Engineer: What is the target, and where does the binder sit?

Analyst: It is a DUF600 family protein from Limosilactobacillus mucosae. The binder, a nanobody, sits on a set of strands and adjoining loops. Every outcome here is a prediction drawn from computed structures of the pair, with nothing measured.

Engineer: The target sequence is: MLTKEKLSEITENAIEDLHYTYVVAKVSSQNSFAIRLYGQLNDELVANSYIYEGDKPGRFTIDFVLERSNVADREVLRDIISQLYEYFDEQLQQKYYIKLLNTDYGYLAHVEGTDSWSVTSLKIAKMSNQKATFTADEIDEMATDEAFANLDLWRAAEEVEED

The starting nanobody is: QVQLQESGGGLVQAGGSLRLSCAASGTTLSSYYVGWYRQAPGKQREWVAGITPGDITDYADFVKGRFTISRDNAKNTVFLQMNSLKPEDTAVYYCNREVPGKGGEDLPWGKGTQVTVSS

Predicted starting complex, target first:
Amino acid sequence: MLTKEKLSEITENAIEDLHYTYVVAKVSSQNSFAIRLYGQLNDELVANSYIYEGDKPGRFTIDFVLERSNVADREVLRDIISQLYEYFDEQLQQKYYIKLLNTDYGYLAHVEGTDSWSVTSLKIAKMSNQKATFTADEIDEMATDEAFANLDLWRAAEEVEED
Amino acid sequence: QVQLQESGGGLVQAGGSLRLSCAASGTTLSSYYVGWYRQAPGKQREWVAGITPGDITDYADFVKGRFTISRDNAKNTVFLQMNSLKPEDTAVYYCNREVPGKGGEDLPWGKGTQVTVSS
Repeated sequence: MLTKEKLSEITENAIEDLHYTYVVAKVSSQNSFAIRLYGQLNDELVANSYIYEGDKPGRFTIDFVLERSNVADREVLRDIISQLYEYFDEQLQQKYYIKLLNTDYGYLAHVEGTDSWSVTSLKIAKMSNQKATFTADEIDEMATDEAFANLDLWRAAEEVEED
Repeated sequence: QVQLQESGGGLVQAGGSLRLSCAASGTTLSSYYVGWYRQAPGKQREWVAGITPGDITDYADFVKGRFTISRDNAKNTVFLQMNSLKPEDTAVYYCNREVPGKGGEDLPWGKGTQVTVSS
């Protein structure tokens, strides 16, 4: 999930040793943040951006308004935008478990090559060669399936941690 | 000097409507996220609605479908249309921008506008 600290890091990387100042803040809207960029010499507002991470992982909106645009300003803004796309692209590769029951045996698993699904443990799914990890795109596709019409798959999703 | 002025509150019966205004001087609101907040006696101030420079809006669950935030940049003013009012909506309502200006300074809260909904 995007954080104020991550956005500050992205902005600091983009303006490194250049003549800018900035403000980053979390706004009251859910999963929403703002960046305001200023020219250091005259305190002129260069740009403002509002970033909204959607309810589903990997979904986002960037509301980006340029107030000033010279060559140097555009390069800084491109760098900020590029880093944001890299961050959100990584979120799209994120794998999830879907935990339907609050037990160790509550994980959704797909019997590959069939239309069969089970609710089981991660250990049993692995031993039975069942698919128990899903990407954001796979979960979105599953959510359109009538088989899951009575479920909120995203509410049941848990991030798979990488080691 | 930057100031925000809330207005449009009053006494209204349940089911009624009010339109609140947030007018700014000393700053433009057009480049800021602007939020409406409310505080009932003995409670913490809570976020109600917000609008971005690009007119993207969002609402707290307890007001969805009943309240609408909008802006008029020519008047440097943000509005909150409040419909289907309930007694639990009774509070002092405030507006503020959420991202401080250059230098990181926060704007002080205004006096707010009282909304009282009778049953």

Numbering runs sequentially along each chain, without an antibody scheme. With this as the working design, what about leucine in place of Tyr32 in CDR1 and isoleucine in place of Pro53 in CDR2?

Analyst: Tyr32 grazes target Arg36 and Tyr50, and Pro53 rests against that same tyrosine. The variant is predicted to diminish binding. Its placement is too uncertain to show new contacts, but losing proline's rigid ring may loosen CDR2.

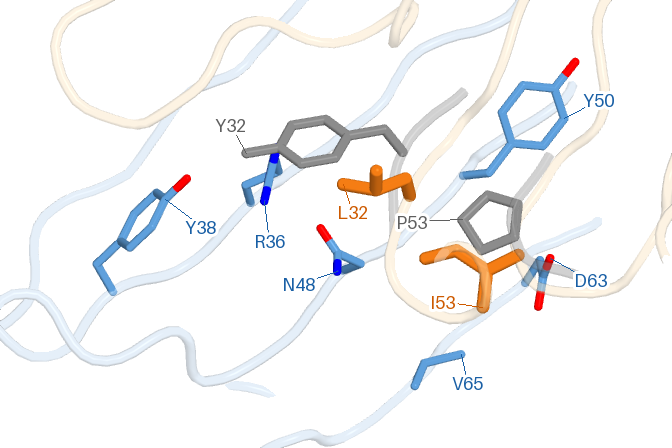
Leucine in place of Tyr32 and isoleucine in place of Pro53, with old side chains gray, new ones orange, and target residues including Arg36 and Tyr50 blue. These views use one predicted model apiece and draw its polar contacts as dashes; only those that persist from model to model count as bonds in the text.

Engineer: And tryptophan in place of Pro53, with histidine in place of Ile56?

Analyst: Pro53 meets target Tyr50, while Ile56, also in CDR2, lies against target Tyr52 and Thr61. Computed binding goes down sharply. No reliable arrangement emerges, though tryptophan's bulk or histidine's polarity could disturb the packing.

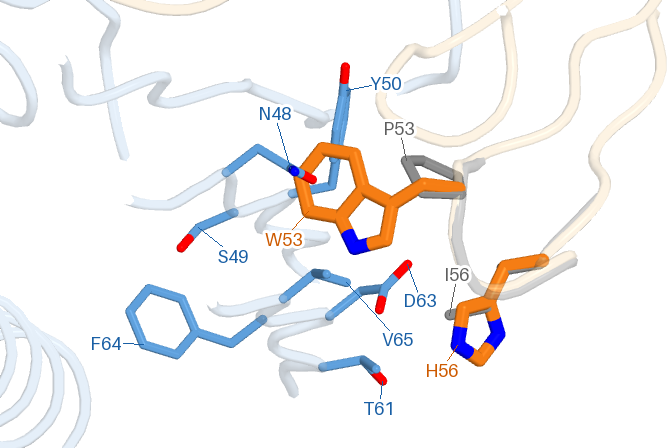
Tryptophan in place of Pro53 and histidine in place of Ile56, overlaid on the working design's pose near target Tyr50 and Thr61.

Engineer: What about threonine in place of both Ser31 and Pro100?

Analyst: Ser31 in CDR1 brushes target Asn48, Tyr50 and Glu67, and Pro100 in CDR3 skims target Val23, Arg36 and Tyr38. This variant is predicted to bind more weakly. Its geometry is uncertain, and such faint contacts do not explain the loss.

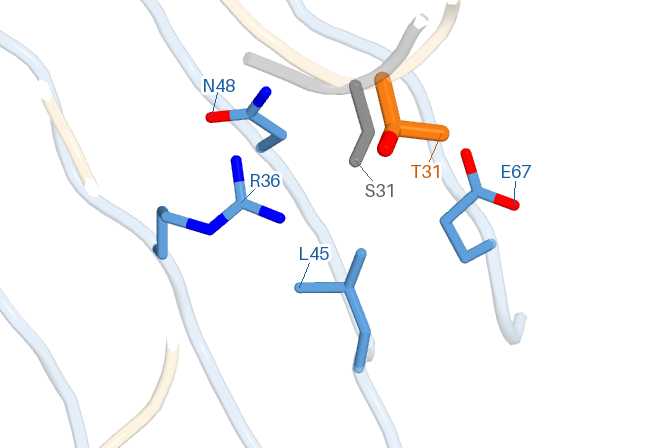
Threonine in place of Ser31, near target Asn48 and Glu67.

Engineer: Isoleucine in place of Ser31, and histidine in place of Lys102?

Analyst: Ser31 makes only those light contacts, but Lys102 in CDR3 lies along target Tyr38 and forms a salt bridge with target Asp43. Computed binding goes down. The new contacts are unresolved, though a shorter, mostly neutral histidine would probably give up the charge pairing.

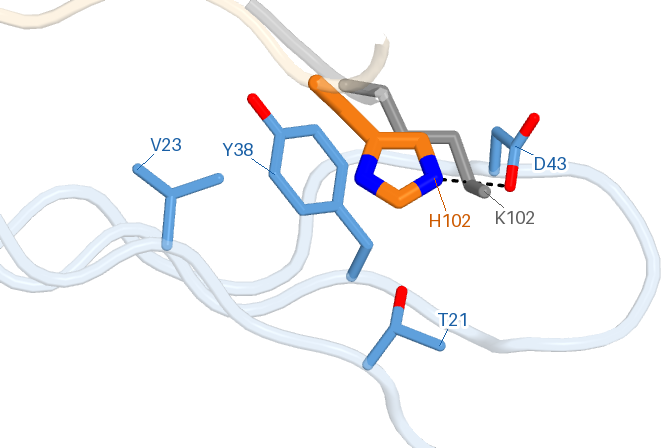
Histidine in place of Lys102, near target Tyr38 and Asp43.

Engineer: How about lysine in place of Tyr33 and leucine in place of Pro53?

Analyst: Tyr33 in CDR1 nestles against target Val27, Ser29 and Tyr50, hydrogen bonding to the serine and, through its backbone, to the tyrosine that Pro53 also touches. The pair is predicted to diminish binding greatly. Neither new residue can be placed reliably, but a flexible, charged lysine seems a poor substitute for a well-packed ring.

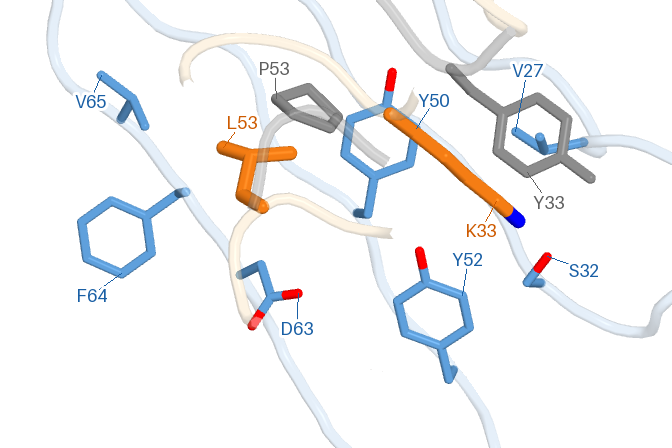
Lysine in place of Tyr33 and leucine in place of Pro53, near target Val27 and Tyr50.

Engineer: Arginine in place of Pro53, with histidine in place of Gly54?

Analyst: Beside Pro53's contact with target Tyr50, the Gly54 backbone hydrogen bonds to target Asp63. The variant is predicted to bind far more weakly. It has no dependable modelled position. Large side chains may distort a turn shaped by proline and glycine.

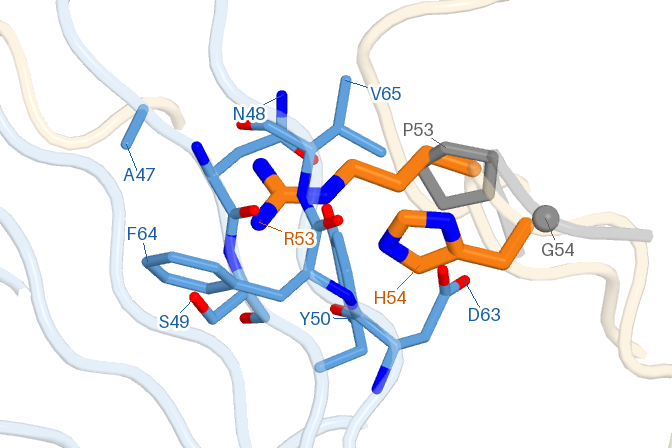
Arginine in place of Pro53 and histidine in place of Gly54, overlaid on the working design's pose near target Tyr50 and Asp63.

Engineer: What of valine in place of Pro53 and tyrosine in place of Lys102?

Analyst: The proline leans on target Tyr50, and the lysine on target Tyr38 and Asp43. Computed binding goes down steeply. The resulting interface is unclear, but tyrosine cannot form the salt bridge, which may compound a change in CDR2's shape.

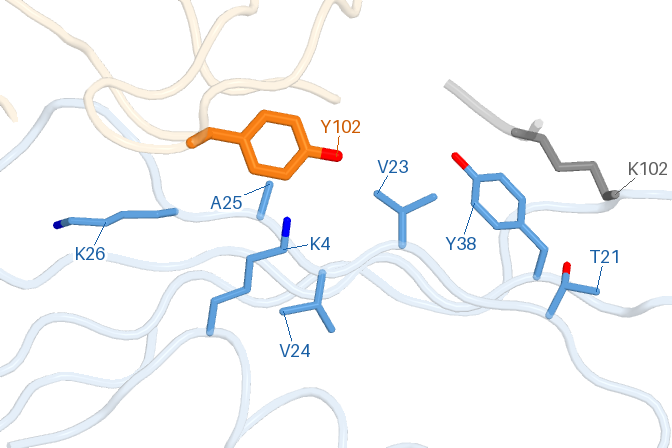
Tyrosine in place of Lys102, overlaid on the working design's pose near target Val23 and Tyr38.

Engineer: Aspartate in place of Ser31, and arginine in place of Tyr33?

Analyst: Ser31 only brushes target Asn48, Tyr50 and Glu67, whereas Tyr33 fits against target Val27, Ser29 and Tyr50. These substitutions are predicted to diminish binding substantially. With no trustworthy structure, lost ring packing is a plausible cause, as is repulsion between the aspartate and target Glu67.

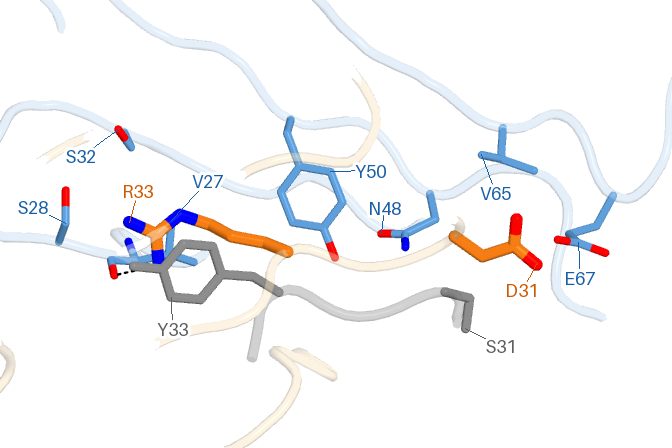
Aspartate in place of Ser31 and arginine in place of Tyr33, near target Val27, Tyr50 and Glu67.

Engineer: And tryptophan in place of Val99, with lysine in place of Pro100?

Analyst: Val99 in CDR3 presses on target Arg36, and Pro100 lightly touches target Val23, Arg36 and Tyr38. This variant is predicted to bind much more weakly. Its contacts cannot be assigned, but tryptophan may crowd the strands while lysine brings positive charge toward the arginine.

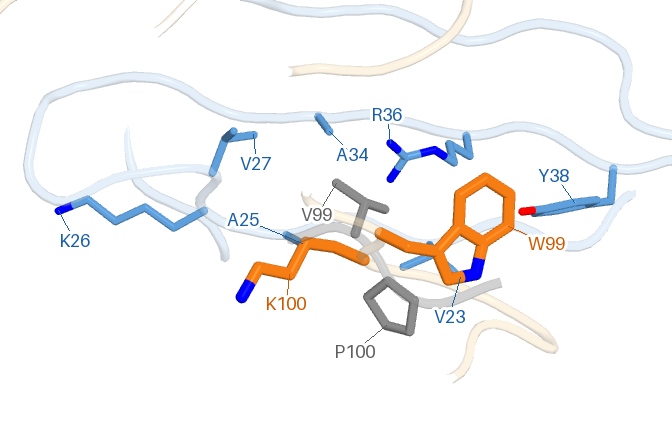
Tryptophan in place of Val99 and lysine in place of Pro100, near target Ala34, Arg36 and Tyr38.

Engineer: Glutamine in place of Tyr32, and leucine in place of Asp58?

Analyst: Tyr32 skims target Arg36 and Tyr50, and Asp58 in CDR2 sits against target Ser29. Computed binding goes down. The modelled complex is uncertain, though a nonpolar leucine may be ill suited to the serine's hydroxyl.

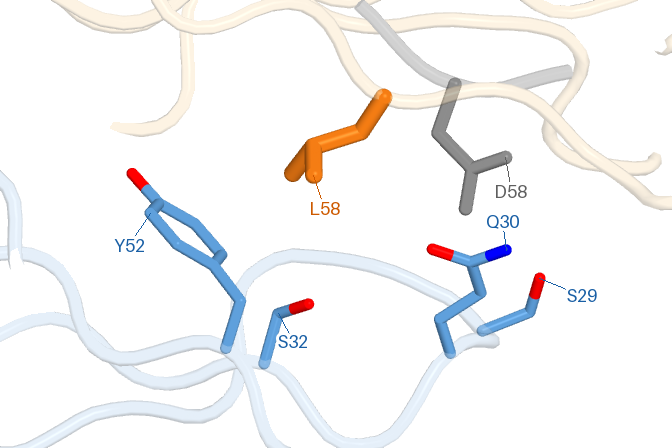
Leucine in place of Asp58, near target Ser29 and Gln30.

Engineer: What about arginine in place of Tyr33 and isoleucine in place of Thr52?

Analyst: Tyr33 contacts target Val27, Ser29 and Tyr50. Thr52 in CDR2 touches target Tyr52 and hydrogen bonds to target Asp63. The pair is predicted to diminish binding severely. No clear placement results, and removing both the ring and threonine's hydroxyl may leave too little to hold these loops on the target.

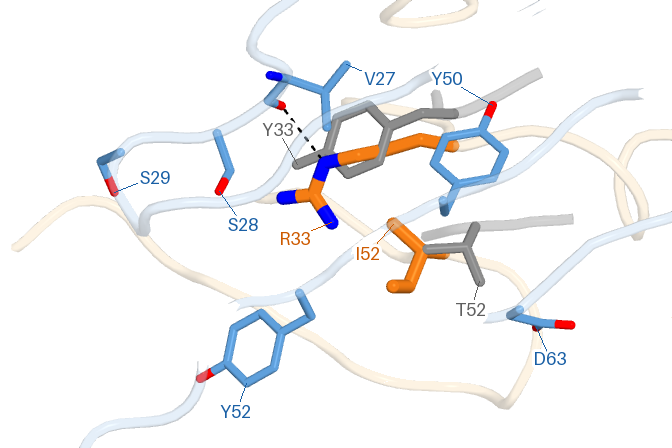
Arginine in place of Tyr33 and isoleucine in place of Thr52, near target Val27, Tyr50 and Asp63.

Engineer: And phenylalanine in place of both Tyr33 and Leu107?

Analyst: Tyr33 has that same packing and its hydrogen bonds to target Ser29 and Tyr50, while Leu107 in CDR3 makes no lasting target contact. Computed binding goes up greatly, and this becomes the working design.

Phe33 settles against target Ala34, Asn48 and Tyr50. CDR2 shifts too: Thr52 and Ile56 gain contact with target Tyr50, Pro53 moves from it to target Asn48, and Thr52 and Gly54 lose their hydrogen bonds to target Asp63. Shedding the hydroxyl probably lets the ring seat differently on the strands. Phe107 still has no lasting contact, but an indirect contribution cannot be excluded.

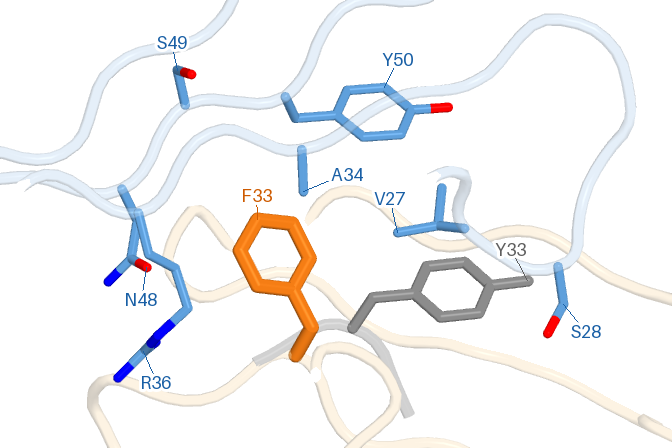
Phenylalanine in place of Tyr33, near target Ala34, Asn48 and Tyr50.

Engineer: From there, threonine in place of Pro53 and glutamine in place of Asp58?

Analyst: Pro53 now lies against target Asn48 and Val65, and Asp58 touches and hydrogen bonds to target Ser29. The variant is predicted to bind far more weakly, so the working design stays. Thr53 keeps target Asn48 but loses Val65, while Gln58 turns to pack and hydrogen bond with target Tyr50. Proline's fit or rigidity may be what is missed.

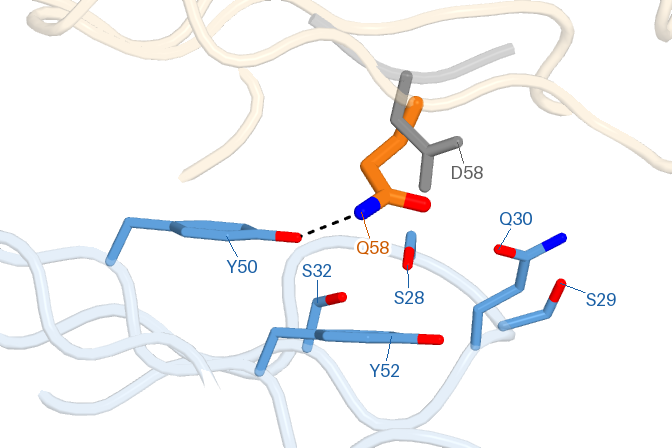
Glutamine in place of Asp58, near target Ser29, Tyr50 and Tyr52.

Engineer: How about glutamate in place of Tyr32, again with glutamine in place of Asp58?

Analyst: Tyr32 now rests on target Arg36, and Asp58 bonds to target Ser29. This pair is predicted to boost binding, and both substitutions carry forward.

Glu32 forms a salt bridge with target Arg36, and Gln58 touches target Ser29 while hydrogen bonding to target Tyr50. Val99 trades target Ala25 for Ala34, and the Lys102 backbone gains a hydrogen bond to target Tyr38. The charge pairing is a likely contributor. Since Gln58 appears in both variants, the preceding loss more probably reflects replacing Pro53.

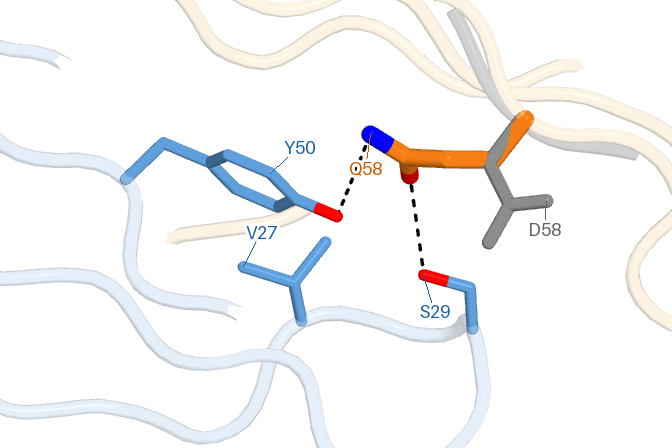
Glutamine in place of Asp58, near target Val27, Ser29 and Tyr50.

Engineer: Alanine in place of Ser31, with valine in place of Gly54?

Analyst: The Ser31 backbone now hydrogen bonds to target Arg36 and Asn48, and Gly54 grazes target Asp63 and Val65. Computed binding goes down sharply, and neither substitution is kept.

Ala31 preserves the backbone bonds, and Val54 presses on target Asp63. Elsewhere, Gln58 leaves target Ser29, Glu98 loses its hydrogen bond to target Ser28, and Val99 slips from target Ala34 back to Ala25. A branched, nonpolar group against a carboxylate may nudge the binder out of position.

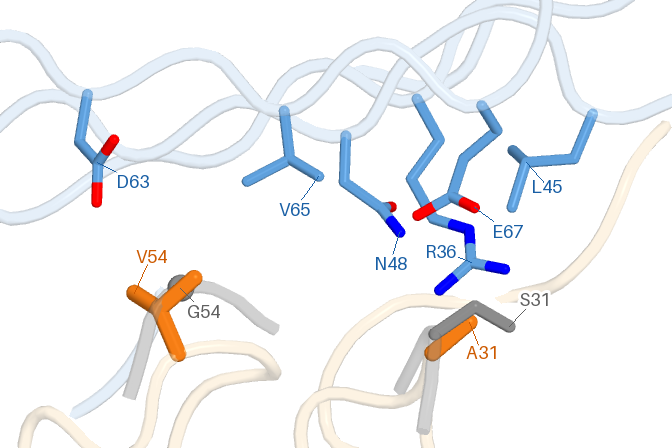
Alanine in place of Ser31 and valine in place of Gly54, near target Arg36, Asn48 and Asp63.

Engineer: What about leucine in place of Ile56 and aspartate in place of Glu98?

Analyst: Ile56 lies against target Tyr50 and Asp63, and Glu98 in CDR3 hydrogen bonds to target Ser28. The variant is predicted to bind more tightly and becomes the working design.

Leu56 keeps the same partners. Asp98 sits against target Ser28 and bonds to both its side chain and backbone, while Lys102 loses a contact with target Thr21. The shorter acid may fit this loop more closely, though leucine could also contribute.

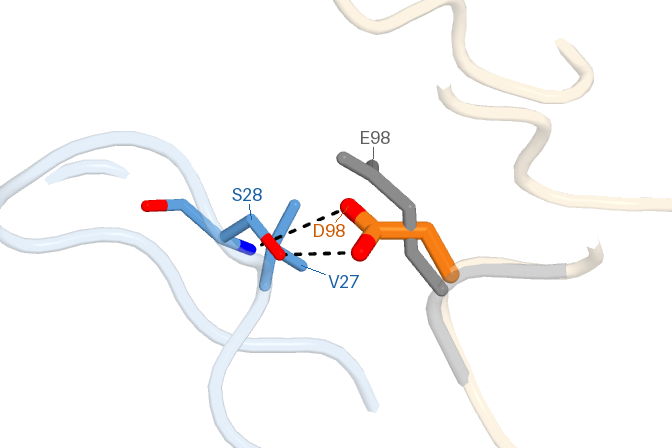
Aspartate in place of Glu98, near target Val27 and Ser28.

Engineer: Which design comes out best overall?

Analyst: That one, which is predicted to bind far more tightly than the start. It carries Glu32, Phe33, Leu56, Gln58, Asp98 and Phe107, and its sequence is: QVQLQESGGGLVQAGGSLRLSCAASGTTLSSEFVGWYRQAPGKQREWVAGITPGDLTQYADFVKGRFTISRDNAKNTVFLQMNSLKPEDTAVYYCNRDVPGKGGEDFPWGKGTQVTVSS

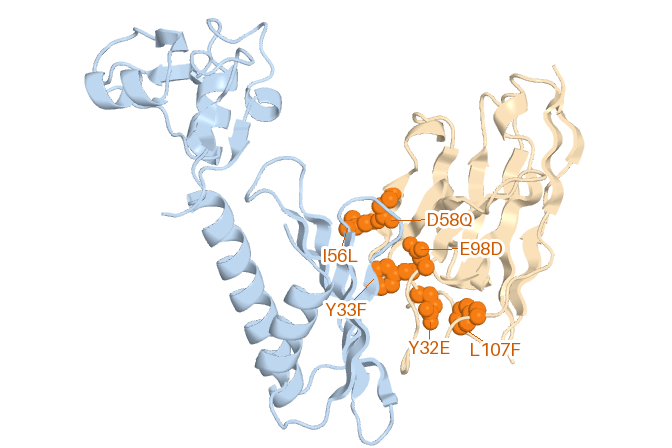
The whole final complex, with the target pale blue, the binder pale orange, and side chains that differ from the start as orange spheres.

Engineer: So what does this target want from a binder?

Analyst: The predictions favor close packing around target Tyr50, from the binder's Phe33, Thr52, Leu56 and Gln58. Target Arg36 suits an acid at binder position 32, a compact Val99, and backbone hydrogen bonds from Ser31 and Pro100, although the binder's Arg97 leaves a like charge nearby. The target's Ser28 and Ser29 loop takes a short acid at binder position 98 alongside framework Trp47, and target Tyr38 and Asp43 suit the long Lys102.

Because substitutions come in pairs, individual credit remains an inference. Still, the predictions favor keeping the binder's Pro53 and Gly54, and avoiding positive charge at positions 33 and 100 or added bulk at 54 and 99.